Interviewer: The target is a GGDEF domain-containing protein from Bradyrhizobium: MAQTQAQIEELQASADTDFLLGIPNRRGFERELHRAIAYIKRYRASGALVVLDVDRLKPINDAFGHAAGDQVLKAIVAALLAQVRASDVVGRLGGDEFALLLWNLSETDARVKAAALEEAIDRLTFVFDGRTITAGASAGVSVLDTHSEAGRALEAADSAMYVRKALRRHEANS

The starting nanobody, numbered sequentially along its chain, is: DVQLQASGGGSVQAGGSLRLSCVASQNIEDFVAMGWYRQVPGSQRERVALIAIGYIDYAGSVEGRFTISRDNAKNSIYLQMNNLKPEDSAVYYCRAYYRGDYWGQGTQVTVSS

Here is the predicted structure of the unmutated complex.
Amino acid sequence: MAQTQAQIEELQASADTDFLLGIPNRRGFERELHRAIAYIKRYRASGALVVLDVDRLKPINDAFGHAAGDQVLKAIVAALLAQVRASDVVGRLGGDEFALLLWNLSETDARVKAAALEEAIDRLTFVFDGRTITAGASAGVSVLDTHSEAGRALEAADSAMYVRKALRRHEANS
Amino acid sequence: DVQLQASGGGSVQAGGSLRLSCVASQNIEDFVAMGWYRQVPGSQRERVALIAIGYIDYAGSVEGRFTISRDNAKNSIYLQMNNLKPEDSAVYYCRAYYRGDYWGQGTQVTVSS
Repeated sequence: MAQTQAQIEELQASADTDFLLGIPNRRGFERELHRAIAYIKRYRASGALVVLDVDRLKPINDAFGHAAGDQVLKAIVAALLAQVRASDVVGRLGGDEFALLLWNLSETDARVKAAALEEAIDRLTFVFDGRTITAGASAGVSVLDTHSEAGRALEAADSAMYVRKALRRHEANS
Repeated sequence: DVQLQASGGGSVQAGGSLRLSCVASQNIEDFVAMGWYRQVPGSQRERVALIAIGYIDYAGSVEGRFTISRDNAKNSIYLQMNNLKPEDSAVYYCRAYYRGDYWGQGTQVTVSS
């Protein structure tokens, strides 16, 4: 009985966790987001959802191999974790996309944090085969309140991220 | 499951030094990150330092005084704490990210003026 329940919990955790990075995958992060929204509604708490897109890793994988790409991803996760509290959640939504669930932030503070997340990733440097490689990221914010719904919050943060990504491309091309 | 054993806490006068150790139950080479957090009663745990391959980060309040390091051969990370201040008094926790989020038990650090 107890071992069977523990086995079920282990399988759920594995299904909700990114194999490489050990943080929630999309399913796990969406579960945390639903829990967070329920908590916010019950206790009138506040939070923010950040969606973050990292520069494509394919060129790094192609030039230096998958081990190099994995190192870059692990460093990105470490940098994100350094910017958040222990109670906050960092997840991977897909290949180059990450999401953060941040607690107790105003809209202004959430936007400042999103900029800090971008800066933290922008500062990462790597040396592969004597070549210096930098990372980059674009972040979008959706504030969570008692009227929030998980799907719409994700869509809003994703849309804001794409706007930010477009702006960063214009800045880089100047 | 990863088990983490933190040690090295104790009492020290302000200005003194301590070295914390955290030993993992398995090889740490593939861990995404490891770090030190601290907690004062009534507060949330706050990040002190984080280490990963190619990345080290410190909280502003400890930068320049604390040094995090990693020894893969001993499956360990360390926190060298120099020039300790009374506000550094807390329970210090080791944390690891691997295939999950794992915490060790705390080790008490007390800095008297």

Designer: All structures and effects on binding described here are computed predictions, not laboratory measurements.

Interviewer: What does Y55E, in the binder's CDR2, do?

Designer: It ranks lower than the starting design. Y55 lies against target residues A78, A79, A82 and L124, and with glutamate the binder cannot be placed reliably. A charge probably suits this nonpolar patch poorly.

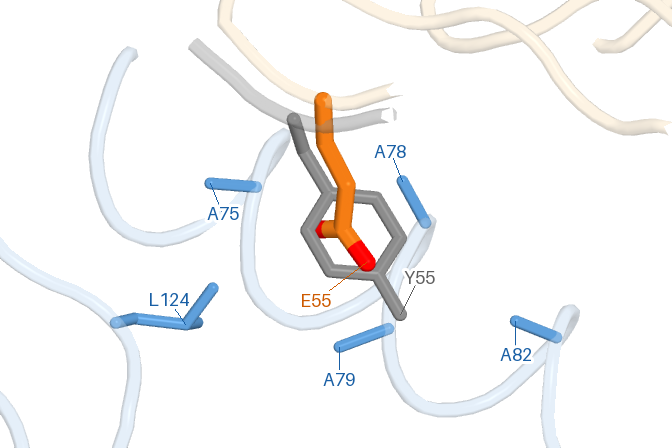
Y55E beside target A75, A78, A79, A82 and L124, with the old side chain gray, the new one orange and target residues blue. In every panel, a dashed line is a polar contact in that particular model; the description keeps to bonds found in a majority of the models.

Interviewer: And Y55E/R99K, which adds a CDR3 substitution?

Designer: That scores far below the start. Besides replacing the tyrosine, it removes the arginine resting on target F19, and the binding arrangement is uncertain. The drop is larger than with Y55E alone, suggesting that lysine adds a cost despite keeping the positive charge.

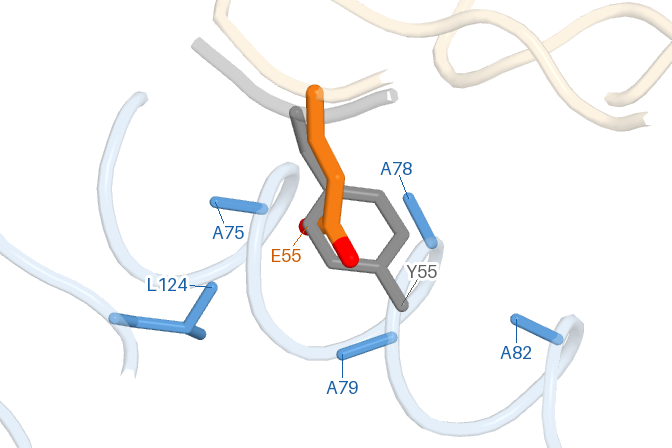
Y55E with target A75, A78, A79, A82 and L124.

Interviewer: What about R99F on its own?

Designer: It is predicted to be helpful, and becomes the best design so far. Phenylalanine keeps the contact with target F19 and adds G22, perhaps because a flat, nonpolar ring fits against that loop. Elsewhere, binder V32 loses target K74, and binder L50 loses target A82.

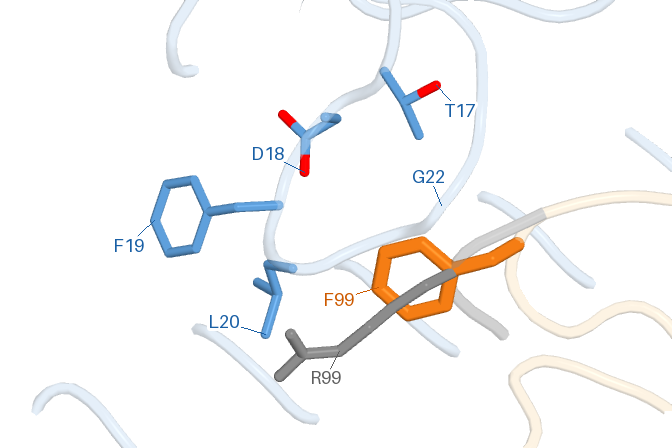
R99F near target T17, D18, F19, L20 and G22.

Interviewer: Building on that, how does L50M/Y55V in CDR2 fare?

Designer: It is expected to be a weaker binder. L50 and Y55 both meet target A78, and the tyrosine also covers A79, A82 and L124. Valine may span less of that surface, but the new complex is too uncertain to show this, and either substitution could be responsible.

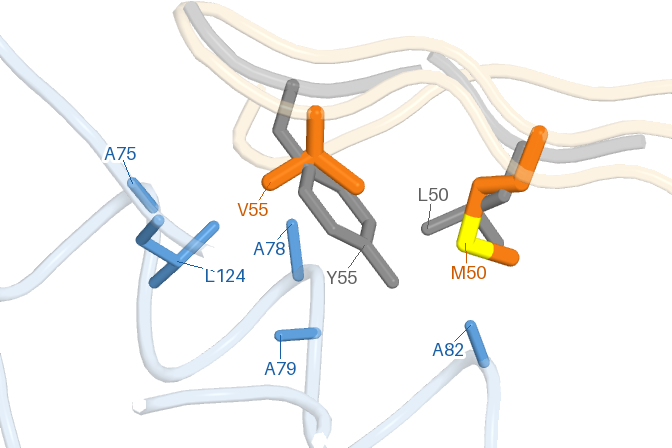
L50M/Y55V with target A75, A78, A79, A82 and L124.

Interviewer: What happens with D57N/Y97I, in CDR2 and CDR3?

Designer: It ranks far higher, so both substitutions join R99F. N57 touches target A82 as the aspartate did, but without a charge. I97 keeps target L81 and trades I23 for G22. Around them, binder V32 regains target K74, binder L50 shifts from target A78 to L81 and A82, and binder F99 leaves target G22. Less charge or less bulk may let the binder settle better, though the two effects cannot be separated.

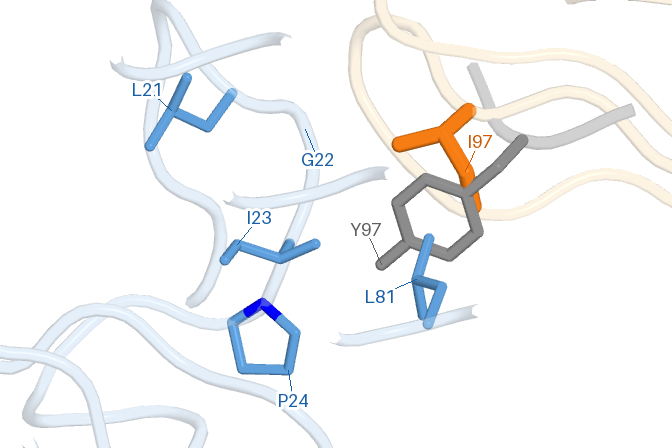
Y97I among target L21, G22, I23, P24 and L81.

Interviewer: How does Y55T do in this design?

Designer: It scores far below the best design so far. The ring covering target A78, A79 and L124 gives way to a short polar side chain, and no dependable placement emerges. This particular design seems to rely on that packing.

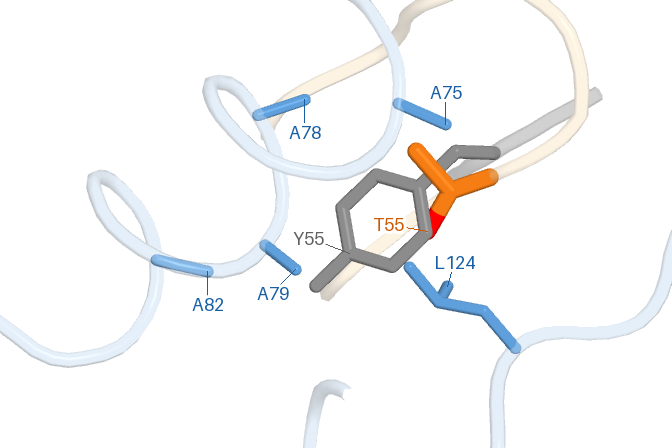
Y55T beside target A75, A78, A79, A82 and L124.

Interviewer: And D30E/I97M, in CDR1 and CDR3?

Designer: The pair is predicted to be very harmful. D30 only grazes target K74, whereas I97 sits against target G22 and L81. Flexible methionine might fill that space less snugly than branched isoleucine, but the new contacts are unresolved, and the glutamate may contribute.

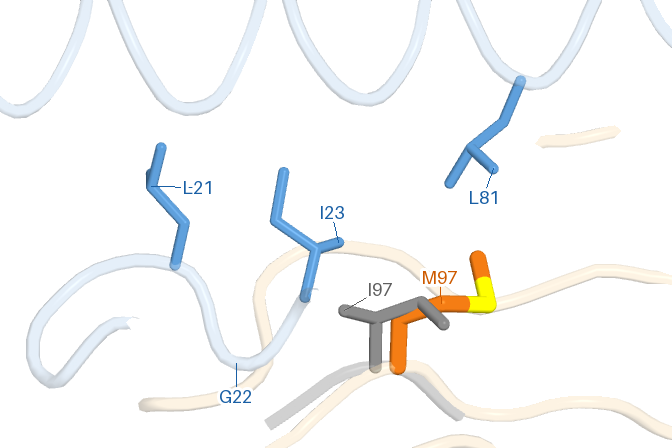
I97M with target L21, G22, I23 and L81.

Interviewer: What does R95S/D101L do in CDR3?

Designer: It ranks far lower. R95 and D101 only brush target L81 and G22, respectively, yet replacing them leaves the binder's position in doubt. Such light contacts don't explain the loss.

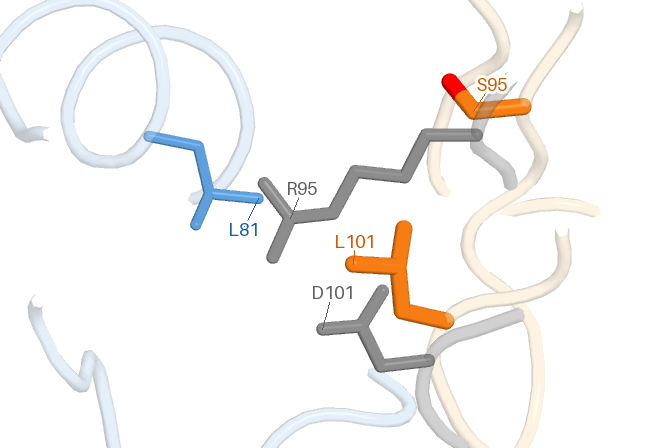
R95S/D101L near target L81.

Interviewer: What about A52G in CDR2?

Designer: This candidate is expected to be a much weaker binder. Either residue hardly reaches target A78, but other contacts change. Binder Y98 loses its backbone hydrogen bond to target G22, and binder F99 loses target S14 and T17, while binder L50 and I53 gain target A78 and K74, respectively. Glycine's flexibility may loosen CDR2 and shift how the whole binder sits.

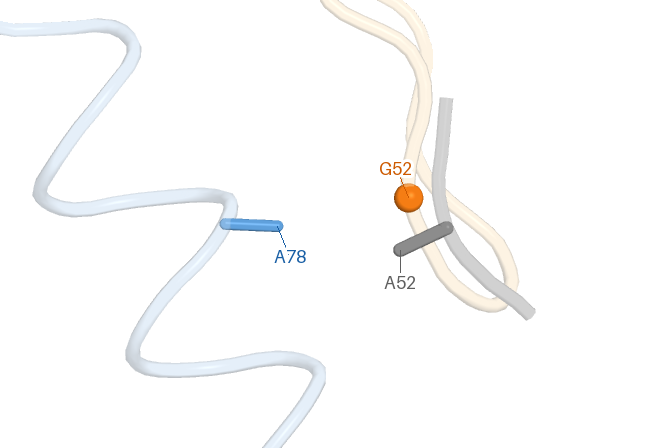
A52G next to target A78.

Interviewer: How does D30Q/G100W, in CDR1 and CDR3, compare?

Designer: It scores far below the best design so far. D30 lies at the fringe of target K74, while G100 forms a backbone hydrogen bond with target G22. Tryptophan could crowd that close approach, although there is no trustworthy structure and neither substitution is isolated.

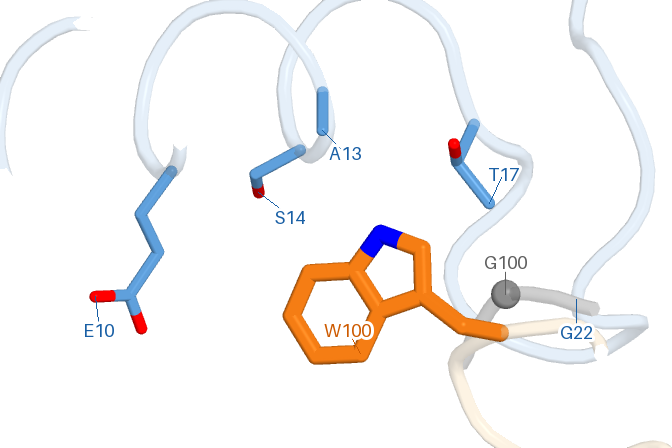
G100W with target E10, A13, S14, T17 and G22.

Interviewer: And D30Y/Y55I?

Designer: It ranks far lower. A ring replaces the aspartate near target K74, and the ring on target A78, A79 and L124 is removed. The resulting arrangement is unclear, but keeping position 55 hydrophobic is not enough in this pairing.

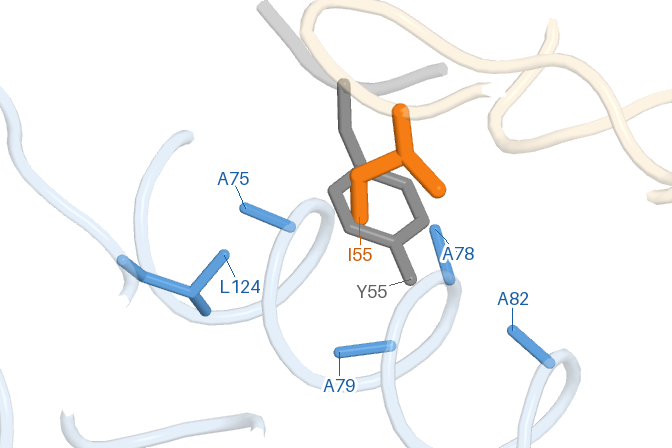
Y55I beside target A75, A78, A79, A82 and L124.

Interviewer: What comes of Y55H/Y98E, in CDR2 and CDR3?

Designer: A much weaker binder is expected, with no reliable placement. Histidine offers target A78, A79 and L124 a smaller, more polar ring, and glutamate puts a charge where binder Y98 bonds to the backbone of target G22. Either could unsettle the interface.

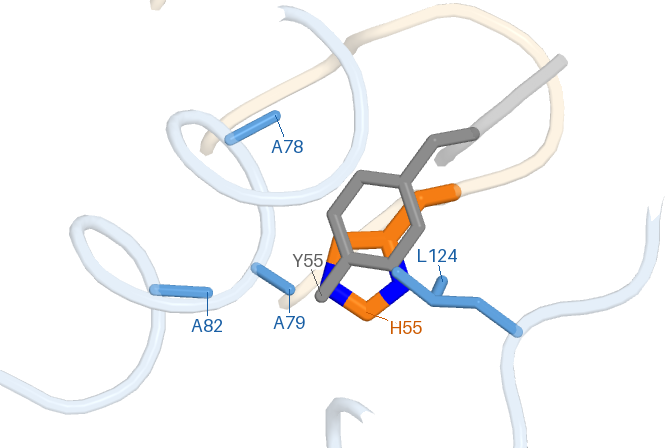
Y55H with target A78, A79, A82 and L124.

Interviewer: What about I53T/F99R, which alters CDR2 and restores the CDR3 arginine?

Designer: It scores above the best design so far and takes its place. I53 rested on target Q71, which T53 only skims. F99 had spread across target S14, T17, D18 and F19, whereas R99 keeps just F19, and binder G100 loses its hydrogen bond to target G22. These lost contacts don't explain the gain, and neither substitution can take sole credit.

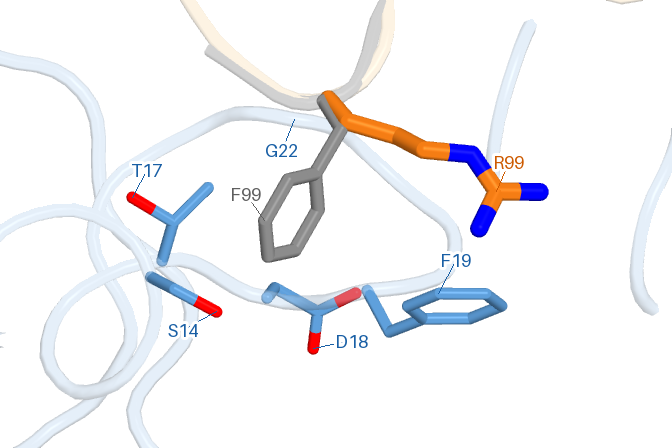
F99R near target S14, T17, D18, F19 and G22.

Interviewer: From there, how does D30N/Y98N fare?

Designer: It is predicted to be very harmful. N30 turns a faint contact with target K74 into a backbone hydrogen bond, but N98 loses the bond to target G22 and has no stable contact. The tyrosine side chain may help hold the CDR3 backbone in position.

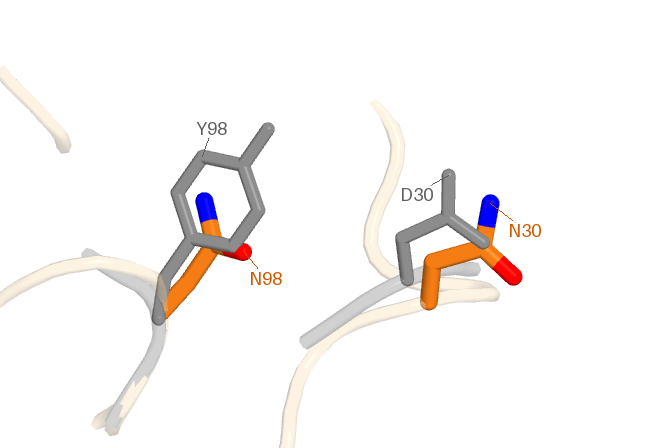
D30N/Y98N, with no target residue close enough to be drawn.

Interviewer: And Y55F/Y98G?

Designer: That candidate ranks far lower. F55 still covers target A78, A79 and L124 and adds A82. G98, however, loses the hydrogen bond and merely grazes target L21 and G22, while binder I97 also leaves G22. This points toward a loosened CDR3, without proving it.

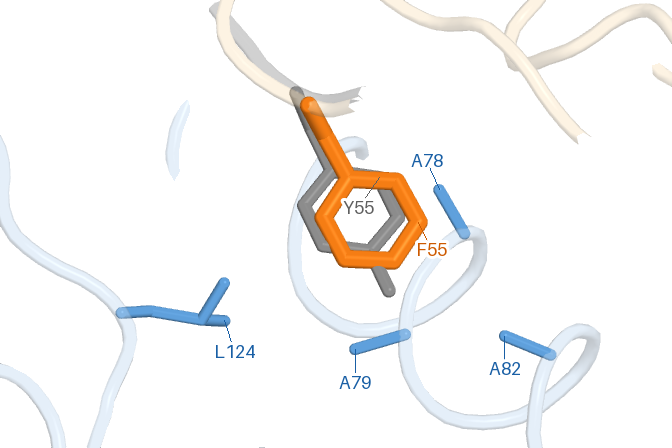
Y55F against target A78, A79, A82 and L124.

Interviewer: What does R95Y/R99K do in CDR3?

Designer: It is expected to be a much weaker binder. Position 95 stays at the edge of target L81, while K99 only brushes target T17, F19 and G22, where arginine lay against F19. Lysine lacks the flat group that arginine and phenylalanine share, which may matter, though R95Y could also contribute.

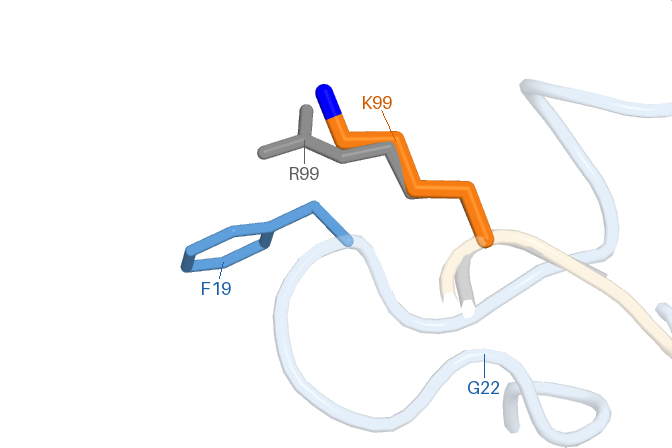
R99K beside target F19 and G22.

Interviewer: How does Y55T do in the current design?

Designer: It is predicted to be harmless, ranking about level, and is not carried forward. T55 makes no lasting contact where tyrosine covered target A78, A79 and L124. The same substitution was very harmful before I53T/F99R, so its cost appears to depend on the rest of the binder. The contacts don't show why.

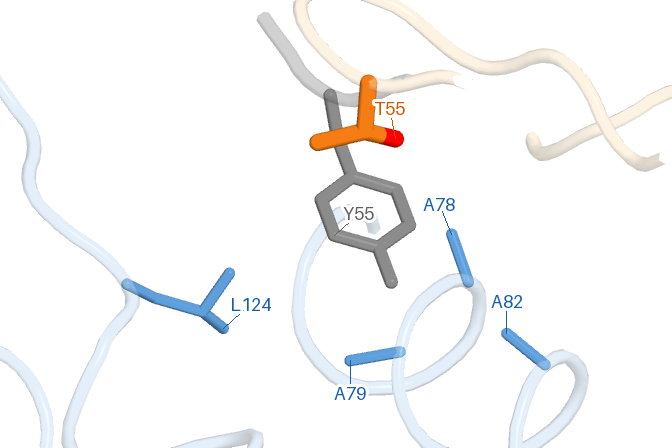
Y55T with target A78, A79, A82 and L124.

Interviewer: Which design is best overall?

Designer: The one carrying I53T/D57N/Y97I, which ranks far higher than the start and has a confidently predicted interface: DVQLQASGGGSVQAGGSLRLSCVASQNIEDFVAMGWYRQVPGSQRERVALIATGYINYAGSVEGRFTISRDNAKNSIYLQMNNLKPEDSAVYYCRAIYRGDYWGQGTQVTVSS

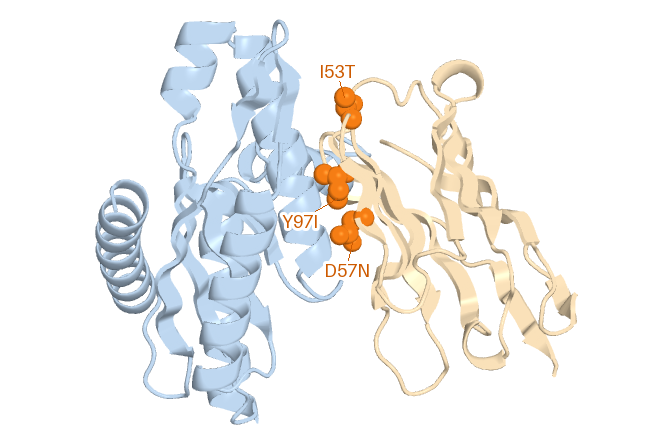
The final complex, with the target pale blue, the binder pale orange and side chains that differ from the start as orange spheres.

Interviewer: What does this target want from a binder?

Designer: The predictions favor mostly nonpolar cover for its helix and neighboring loops. That means binder V32 on target L21, K74 and V77, binder L50 on target L81 and A82, and binder Y37 and W103 on target A86. Binder R47 adds a hydrogen bond to the backbone of target A82.

They also favor neutral N57 together with branched I97 in the binder, and tyrosine at 98, whose backbone bonds to target G22. Against target F19, position 99 does best with a flat group, either phenylalanine or, alongside T53, arginine. Tyrosine is the safest choice at 55, although the final design tolerates threonine.

They disfavor glutamate at binder position 55, glycine at 52 and probably lysine at 99. Replacing binder D30, R95, Y98, G100 or D101 also looks risky, though that evidence comes only from paired substitutions.